# A nanobody against Sphingomonas ParE

## The starting design and how it sits

The starting design is a nanobody (VHH) of 113 residues, modelled against the plasmid stabilization system protein ParE from Sphingomonas. All structures and effects described here are computed, and none has been confirmed by experiment.

Target sequence: MADLRWANLALADLDAIVRHHQASDPALGVELVERIVAAGAFLAQLPEAGPLTIRGRRKWRVPKTPYLLFYRVAPDHIRVLRVLHGARDLAGRQ

Starting design: QVQLVESGGGLVQPGRSLRLSCAASGYIFLVLTMAWYRQAPGKQRELVASISSGGSTNYADSVKGRFTISRDNGKNTVYLQMNSLKPEDTAVYYCNVDEIGYWGQGTQVTVSS

Predicted structure:
Amino acid sequence: MADLRWANLALADLDAIVRHHQASDPALGVELVERIVAAGAFLAQLPEAGPLTIRGRRKWRVPKTPYLLFYRVAPDHIRVLRVLHGARDLAGRQ
Amino acid sequence: QVQLVESGGGLVQPGRSLRLSCAASGYIFLVLTMAWYRQAPGKQRELVASISSGGSTNYADSVKGRFTISRDNGKNTVYLQMNSLKPEDTAVYYCNVDEIGYWGQGTQVTVSS
């Protein structure tokens, strides 16, 4: 079982999700973050679950959300690099 | 940038009070559990108190009845009110977000006559 780490950009991505929903549907912001954090914890238990993408990153769709985790596997941890909306994944952007 | 900044530590006499603050930057802290930990020299870091996004609190047995954790979401700040301080409360106190493993820098509390 690998340790779970979050890059600063991934934390900023989570922060933006919460911020985006604060005025309209704060409960949705809570639900989305809970599911995303749970997906990260699952990947720490099974690091190779996400298929490889470019630059040695893996991606994983967070169940019941439109978000993707992009992460990298190291010998002793996984590191979530970004949390991006699935529609933006096609541009190859961070 | 997501940041946690602790303040309010200092040197106080036994029986006095201090109020620690943890100022958080960002909206993510509104939806996560915030906690205070402490570490005395030569000892392991220990949980002191936690508060969920919904306001549910939990305390270590050694501080129950003396310390109170609270949060002010309008100021994005978590507080630890520490009353009836004892020499054994001397430690560096850290603010923490357990779900993402994020830690502040710590603030020193020294309780001494």

Numbering runs sequentially along each chain and follows no antibody scheme.

The nanobody lies on a largely helical face of ParE. In CDR1, Y27 packs against target V18, R19 and Q22, and I28 against target L14 and D15. Both hydrogen-bond to D15 through their backbones. Binder V31 rests on target V18, V30 and V33.

In CDR3, E99 meets target V37, while I100 covers target L11 and the strand residue W6. Binder Y102 and framework V2 also touch L11. Each trial starts from the parent, meaning the best design so far, and is compared with it.

## CDR1 and CDR3 around target L11 and D15

Trial 1 makes the change Y27V, and the variant is predicted to bind ParE about as well as the parent. Valine keeps the backbone bond to target D15 and the packing on V18 and R19, but no longer reaches Q22. Binder I100 also slips off target L11. A small hydrophobic side chain seems sufficient in this parent, which stays in place.

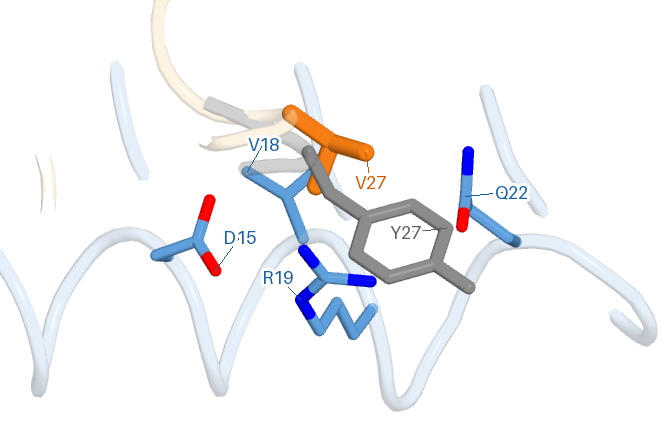
Y27V beside target D15, V18, R19 and Q22, with the old side chain gray, the new one orange and target residues blue. Only one of the repeated predictions is pictured each time, with dashes for its possible hydrogen bonds; the discussion ignores those that don't recur across predictions.

In trial 2, I100E costs predicted affinity. Isoleucine covers target W6 and L11, whereas the glutamate variant has no reliable placement on ParE. Putting a carboxylate against two hydrophobic side chains would strip away its water without offering a charged partner, a likely reason for the loss.

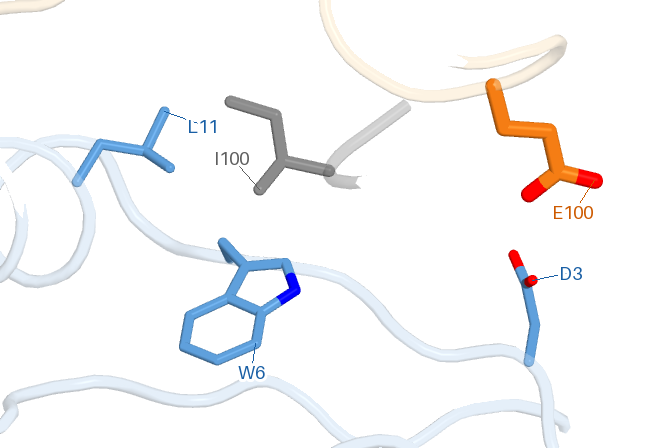
I100E laid onto the parent's pose, with target D3, W6 and L11.

The Y27G mutant of trial 3 is expected to bind less avidly than the parent. No trustworthy pose emerges. Glycine removes the side chain that lies across target V18, R19 and Q22, and it may also loosen the backbone that bonds to D15. Valine, which is tolerated, offers both some packing and more stiffness.

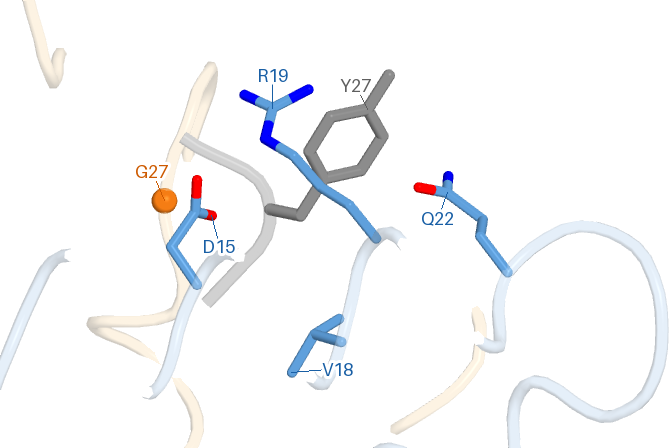
Y27G with target D15, V18, R19 and Q22.

Trial 4 tries I28W, and the variant is predicted to bind more weakly than the parent. Isoleucine sits against target L14 and D15, but with tryptophan the complex cannot be placed with confidence. The indole is plausibly too large for a position whose backbone comes within hydrogen-bonding distance of the helix.

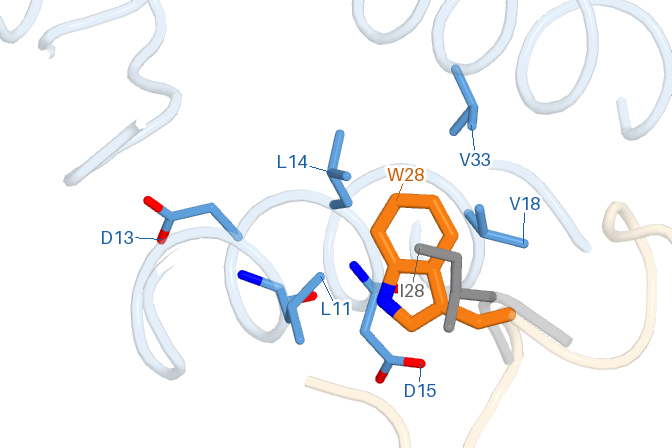
I28W overlaid on the parent's pose, among target L11, D13, L14, D15, V18 and V33.

Under G26R, in trial 5, predicted binding is essentially unaffected. Glycine only grazes target D15, while arginine packs on target L11 and A12. Meanwhile binder I100 loses its contact with L11, so the gain and loss may cancel. The change is not kept.

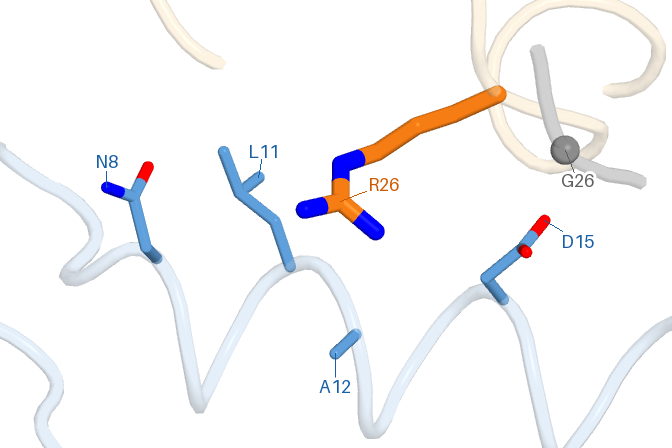
G26R near target N8, L11, A12 and D15.

Trial 6 combines I28H and I100K, and the variant is predicted to bind worse. The two isoleucines cover target L14 and D15, and W6 and L11, respectively. With a polar ring at one site and a positive charge at the other, the model finds no convincing arrangement. Either change could be responsible, since both put polar groups against largely nonpolar surface.

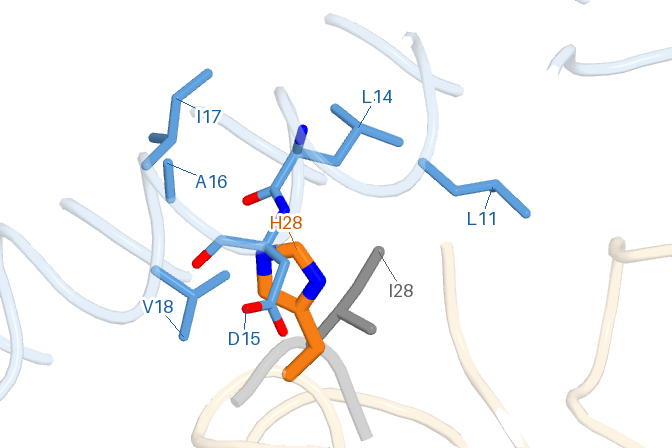
I28H on the parent's pose, with target L11, L14, D15, A16, I17 and V18.

With Y27F, in trial 7, predicted affinity is neither gained nor lost. Phenylalanine reproduces the packing on target V18, R19 and Q22 and the backbone bond to D15. The tyrosine hydroxyl appears to add little in this setting, and the parent is unchanged.

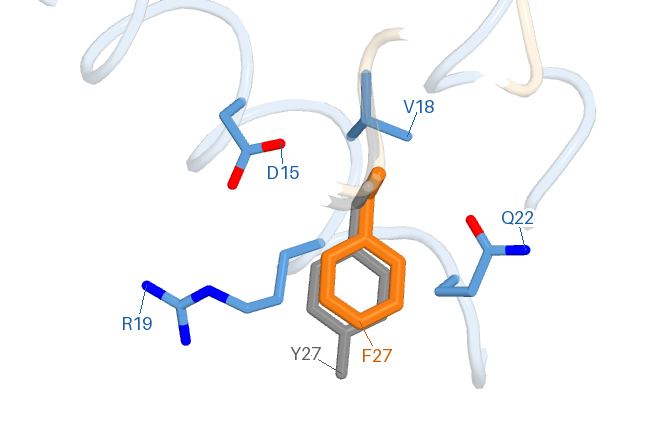
Y27F against target D15, V18, R19 and Q22.

The double mutant of trial 8, I28V with I100V, is expected to bind much as the parent does. Binder V28 still meets target L14 and D15 and keeps the backbone bond, and V100 still covers target W6 and L11. Each side chain loses one carbon but remains branched and hydrophobic, which seems enough to hold the interface. Neither change is adopted.

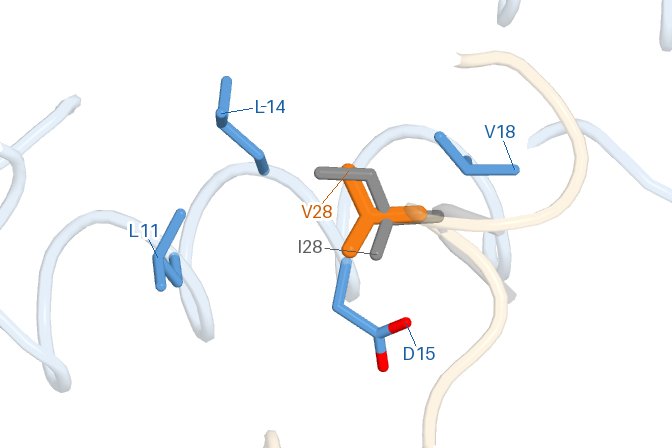
I28V with target L11, L14, D15 and V18.

Trial 9 pairs G26D with Y27F, giving a variant predicted to bind less avidly than the parent. The pose becomes uncertain, so the new contacts cannot be read. Because Y27F alone is neutral on this parent, suspicion falls on the aspartate. It places a negative charge where glycine brushes target D15, and the two carboxylates may repel.

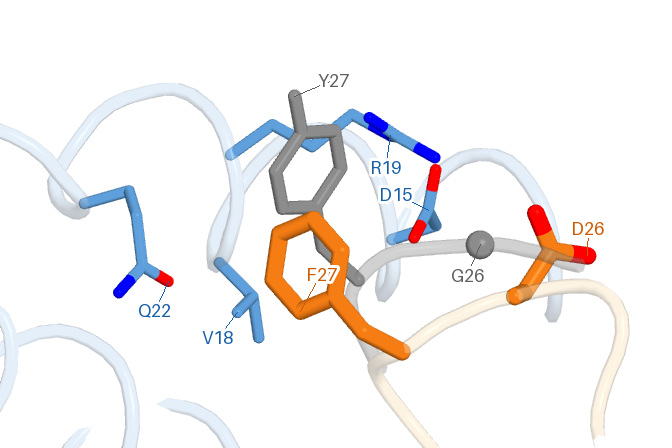
G26D and Y27F, with target D15, V18, R19 and Q22.

## CDR1 between target L14 and V37

Under L32M and M34R, made together in trial 10, binding is predicted to be better. Binder L32 only skims target V33, and methionine skims both V33 and V37. Binder position 34 has no stable contact as either methionine or arginine, and binder V31 loses its packing on target V33. These small shifts do not explain the gain, and neither change can be credited alone. Both enter the new parent.

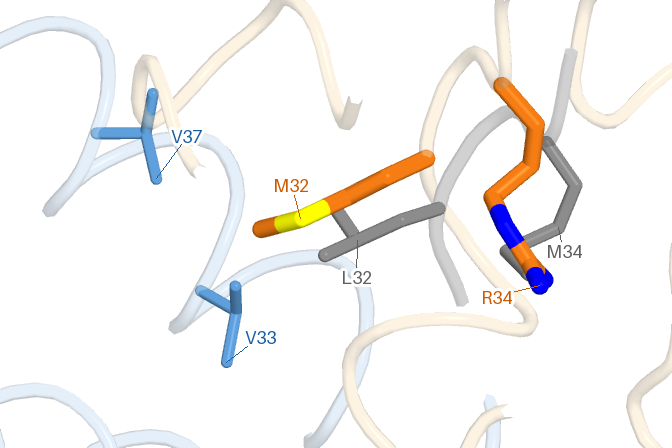
L32M and M34R, with target V33 and V37.

Trial 11 introduces I28S, and the variant is expected to bind far worse. Isoleucine's packing on target L14 and D15 gives way to a complex with no dependable pose. Serine is small and polar, so it would leave L14 poorly covered. A backbone able to bond to D15 is apparently not enough without a hydrophobic side chain to seat it.

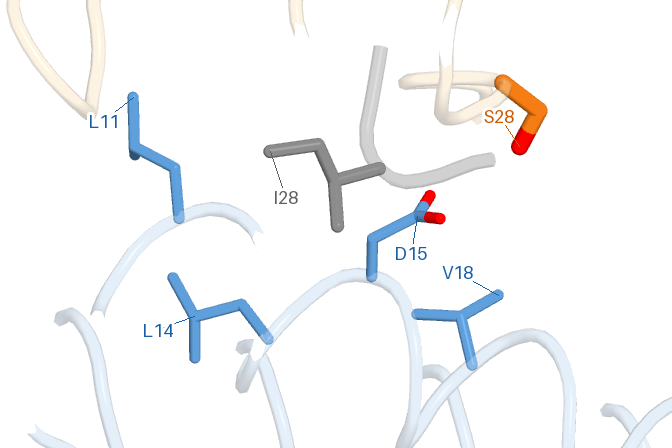
I28S laid onto the parent's pose, near target L11, L14, D15 and V18.

As a result of V31M and M32G, in trial 12, predicted affinity falls. In the parent, binder V31 packs on target V30, and M32 lightly touches target V33 and V37. The variant's position is unresolved. A longer side chain at 31 could crowd the helix, or glycine at 32 could slacken the loop, and this trial cannot separate the two.

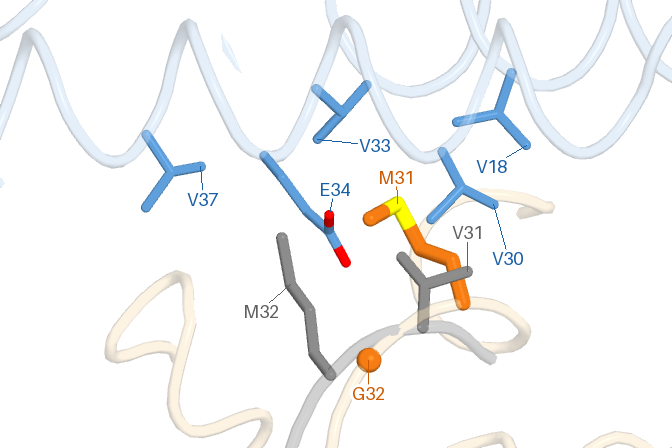
V31M and M32G, with target V18, V30, V33, E34 and V37.

The I28L mutant of trial 13 is predicted to bind far more avidly than the parent. Leucine keeps the contacts with target L14 and D15, including the backbone bond, and also reaches target V33. It has the same volume as isoleucine but branches one carbon farther out, which seems to let it bridge L14 and V33. The gain comes even though binder I100 loses contact with target L11. This variant becomes the parent.

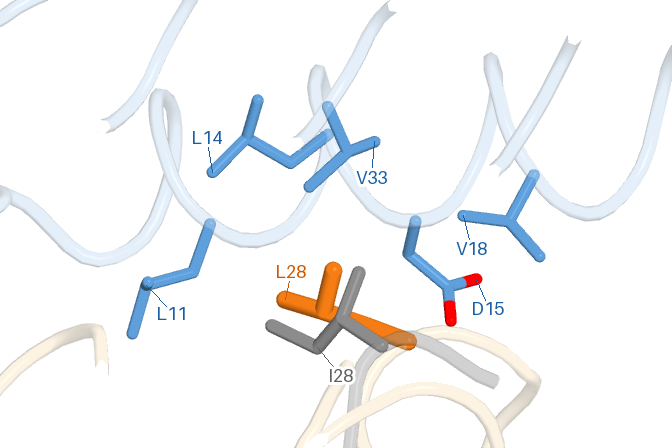
I28L among target L11, L14, D15, V18 and V33.

## The CDR loops at the center and rim of the site

Trial 14 makes E99Y, and the variant is expected to bind less avidly than the parent. Glutamate by now makes only glancing contact with target V37. Tyrosine packs on it, and binder I100 regains target L11. The contacts do not account for the decline, a reminder that more packing need not mean better predicted binding.

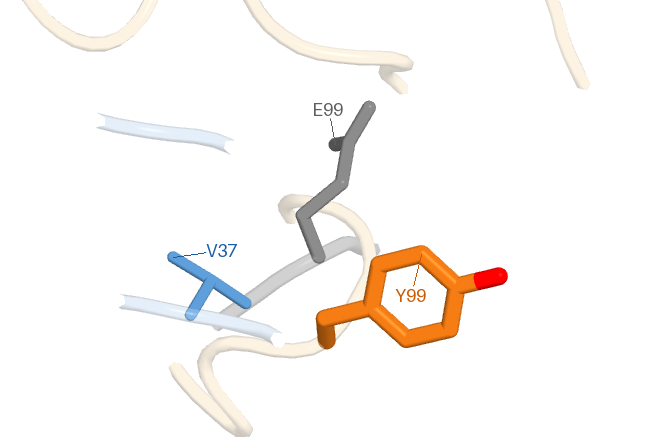
E99Y beside target V37.

Under Y27M and L28F, in trial 15, modelled binding is far worse. Methionine retains the tyrosine's contacts with target D15, V18, R19 and Q22. Phenylalanine holds on to target L14 and D15, but touches L11 and no longer meets V33. A flat ring may fit poorly where leucine bridges to V33, although the methionine could share the blame.

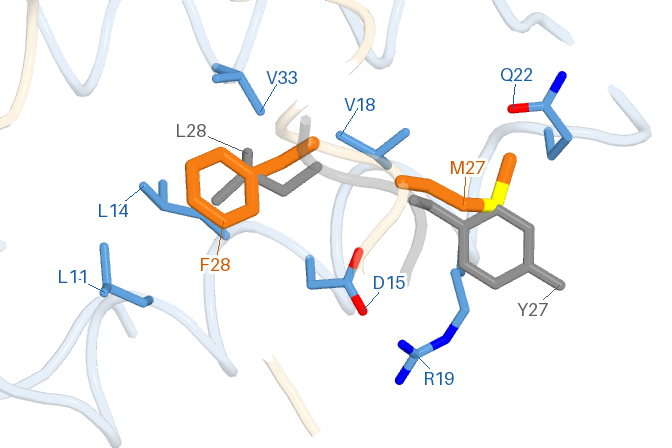
Y27M and L28F, with target L11, L14, D15, V18, R19, Q22 and V33.

Trial 16 applies Y27F to the current parent, and the variant is predicted to bind worse. Phenylalanine again matches tyrosine's contacts with target D15, V18, R19 and Q22, but neighboring binder L28 loses target V33. Tyrosine may help hold the loop where leucine can reach that residue. This would explain why the same change is neutral in trial 7, where I28 has no such contact to lose.

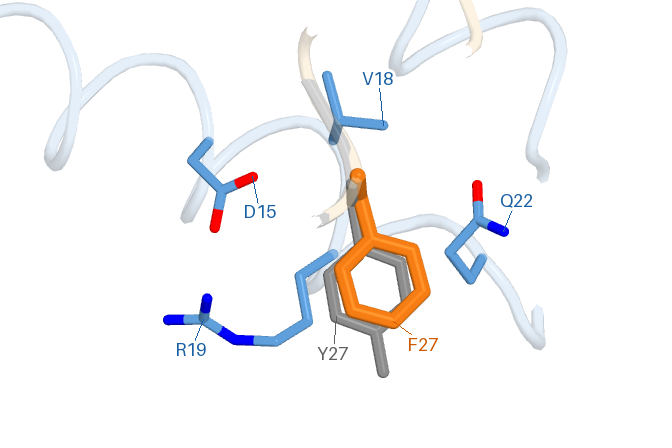
Y27F in the L28 parent, with target D15, V18, R19 and Q22.

With L28M, in trial 17, much of the predicted affinity is lost. Leucine spans target L14, D15 and V33, whereas the methionine variant settles into no credible pose. Methionine is similar in size and also hydrophobic, but it is unbranched and flexible. Shape therefore seems to matter here as well as hydrophobicity.

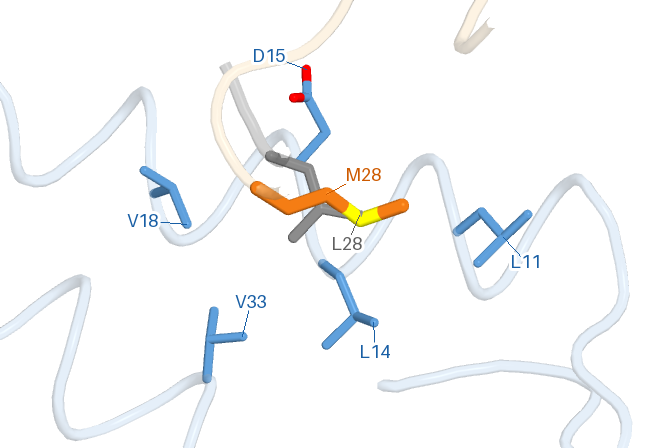
L28M overlaid on the parent's pose, with target L11, L14, D15, V18 and V33.

The G54K mutant of trial 18 is expected to bind more avidly than the parent. Neither glycine nor lysine at this CDR2 position keeps a lasting contact with ParE, so the contacts offer no explanation. An effect on loop shape or overall charge is possible but untested. K54 is carried forward.

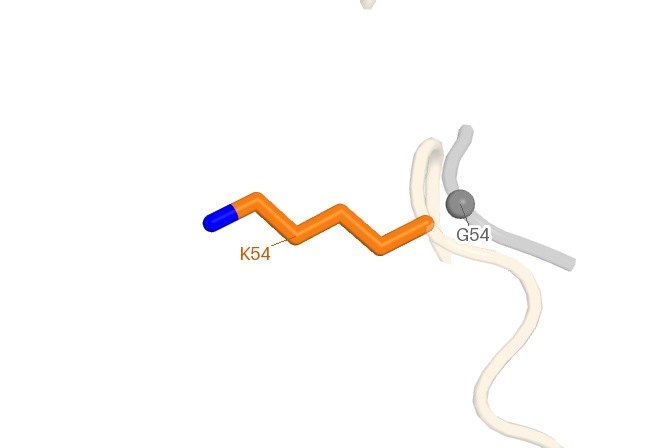
G54K, with no target residue close enough to be drawn.

Trial 19 makes Y27G on this parent, and the variant is predicted to bind far less avidly. The backbone bond to target D15 survives, but all the position's packing on V18, R19 and Q22 disappears. Binder V2 also loses a contact it has with D15 in the parent. As trial 3 suggests, the position seems to need a side chain lying along the helix.

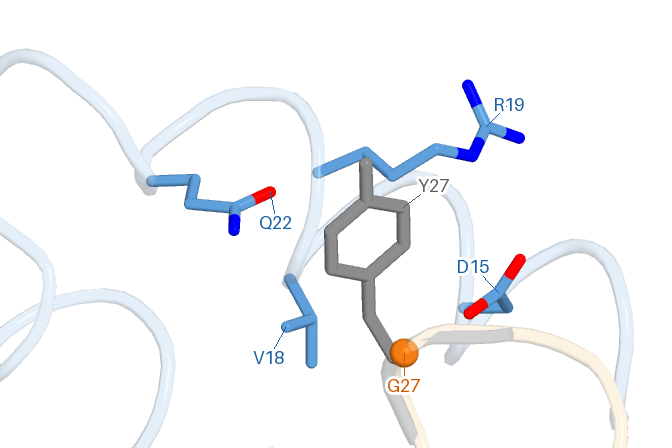
Y27G in the K54 parent, with target D15, V18, R19 and Q22.

## The whole interface

The best design is the trial 18 variant, which carries I28L, L32M, M34R and G54K. It is predicted to bind far better than the starting design, though confidence in the modelled interface is only moderate.

Final design: QVQLVESGGGLVQPGRSLRLSCAASGYLFLVMTRAWYRQAPGKQRELVASISSKGSTNYADSVKGRFTISRDNGKNTVYLQMNSLKPEDTAVYYCNVDEIGYWGQGTQVTVSS

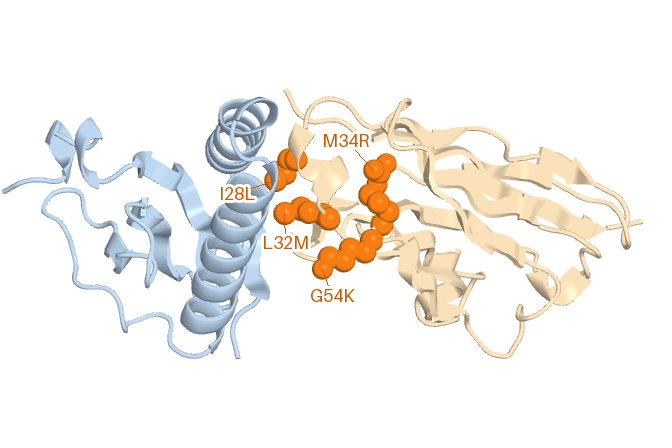
The final complex, with ParE pale blue, the nanobody pale orange and the side chains that differ from the start as orange spheres.

The predictions favor a binder that covers the hydrophobic face of ParE while holding target D15 through the backbones of binder positions 27 and 28. Position 28 wants a compact, branched aliphatic side chain, ideally leucine, which touches both target L14 and V33. Serine, methionine and tryptophan all fare poorly there, as do the paired changes containing histidine or phenylalanine. Position 27 needs a side chain across target V18 and R19. Glycine is disfavored, and with L28 present, tyrosine is preferred to phenylalanine.

At binder position 100, the predictions favor isoleucine, or probably valine, over a charged residue against target W6 and L11. In the final model, binder V2 and Y102 also cover L11, and V31 rests on target V18 and V30. An acid at binder position 26, close to target D15, and tyrosine at 99 are best avoided. The M32 and R34 pair and K54 are worth keeping for their computed gains, although no clear contact accounts for them.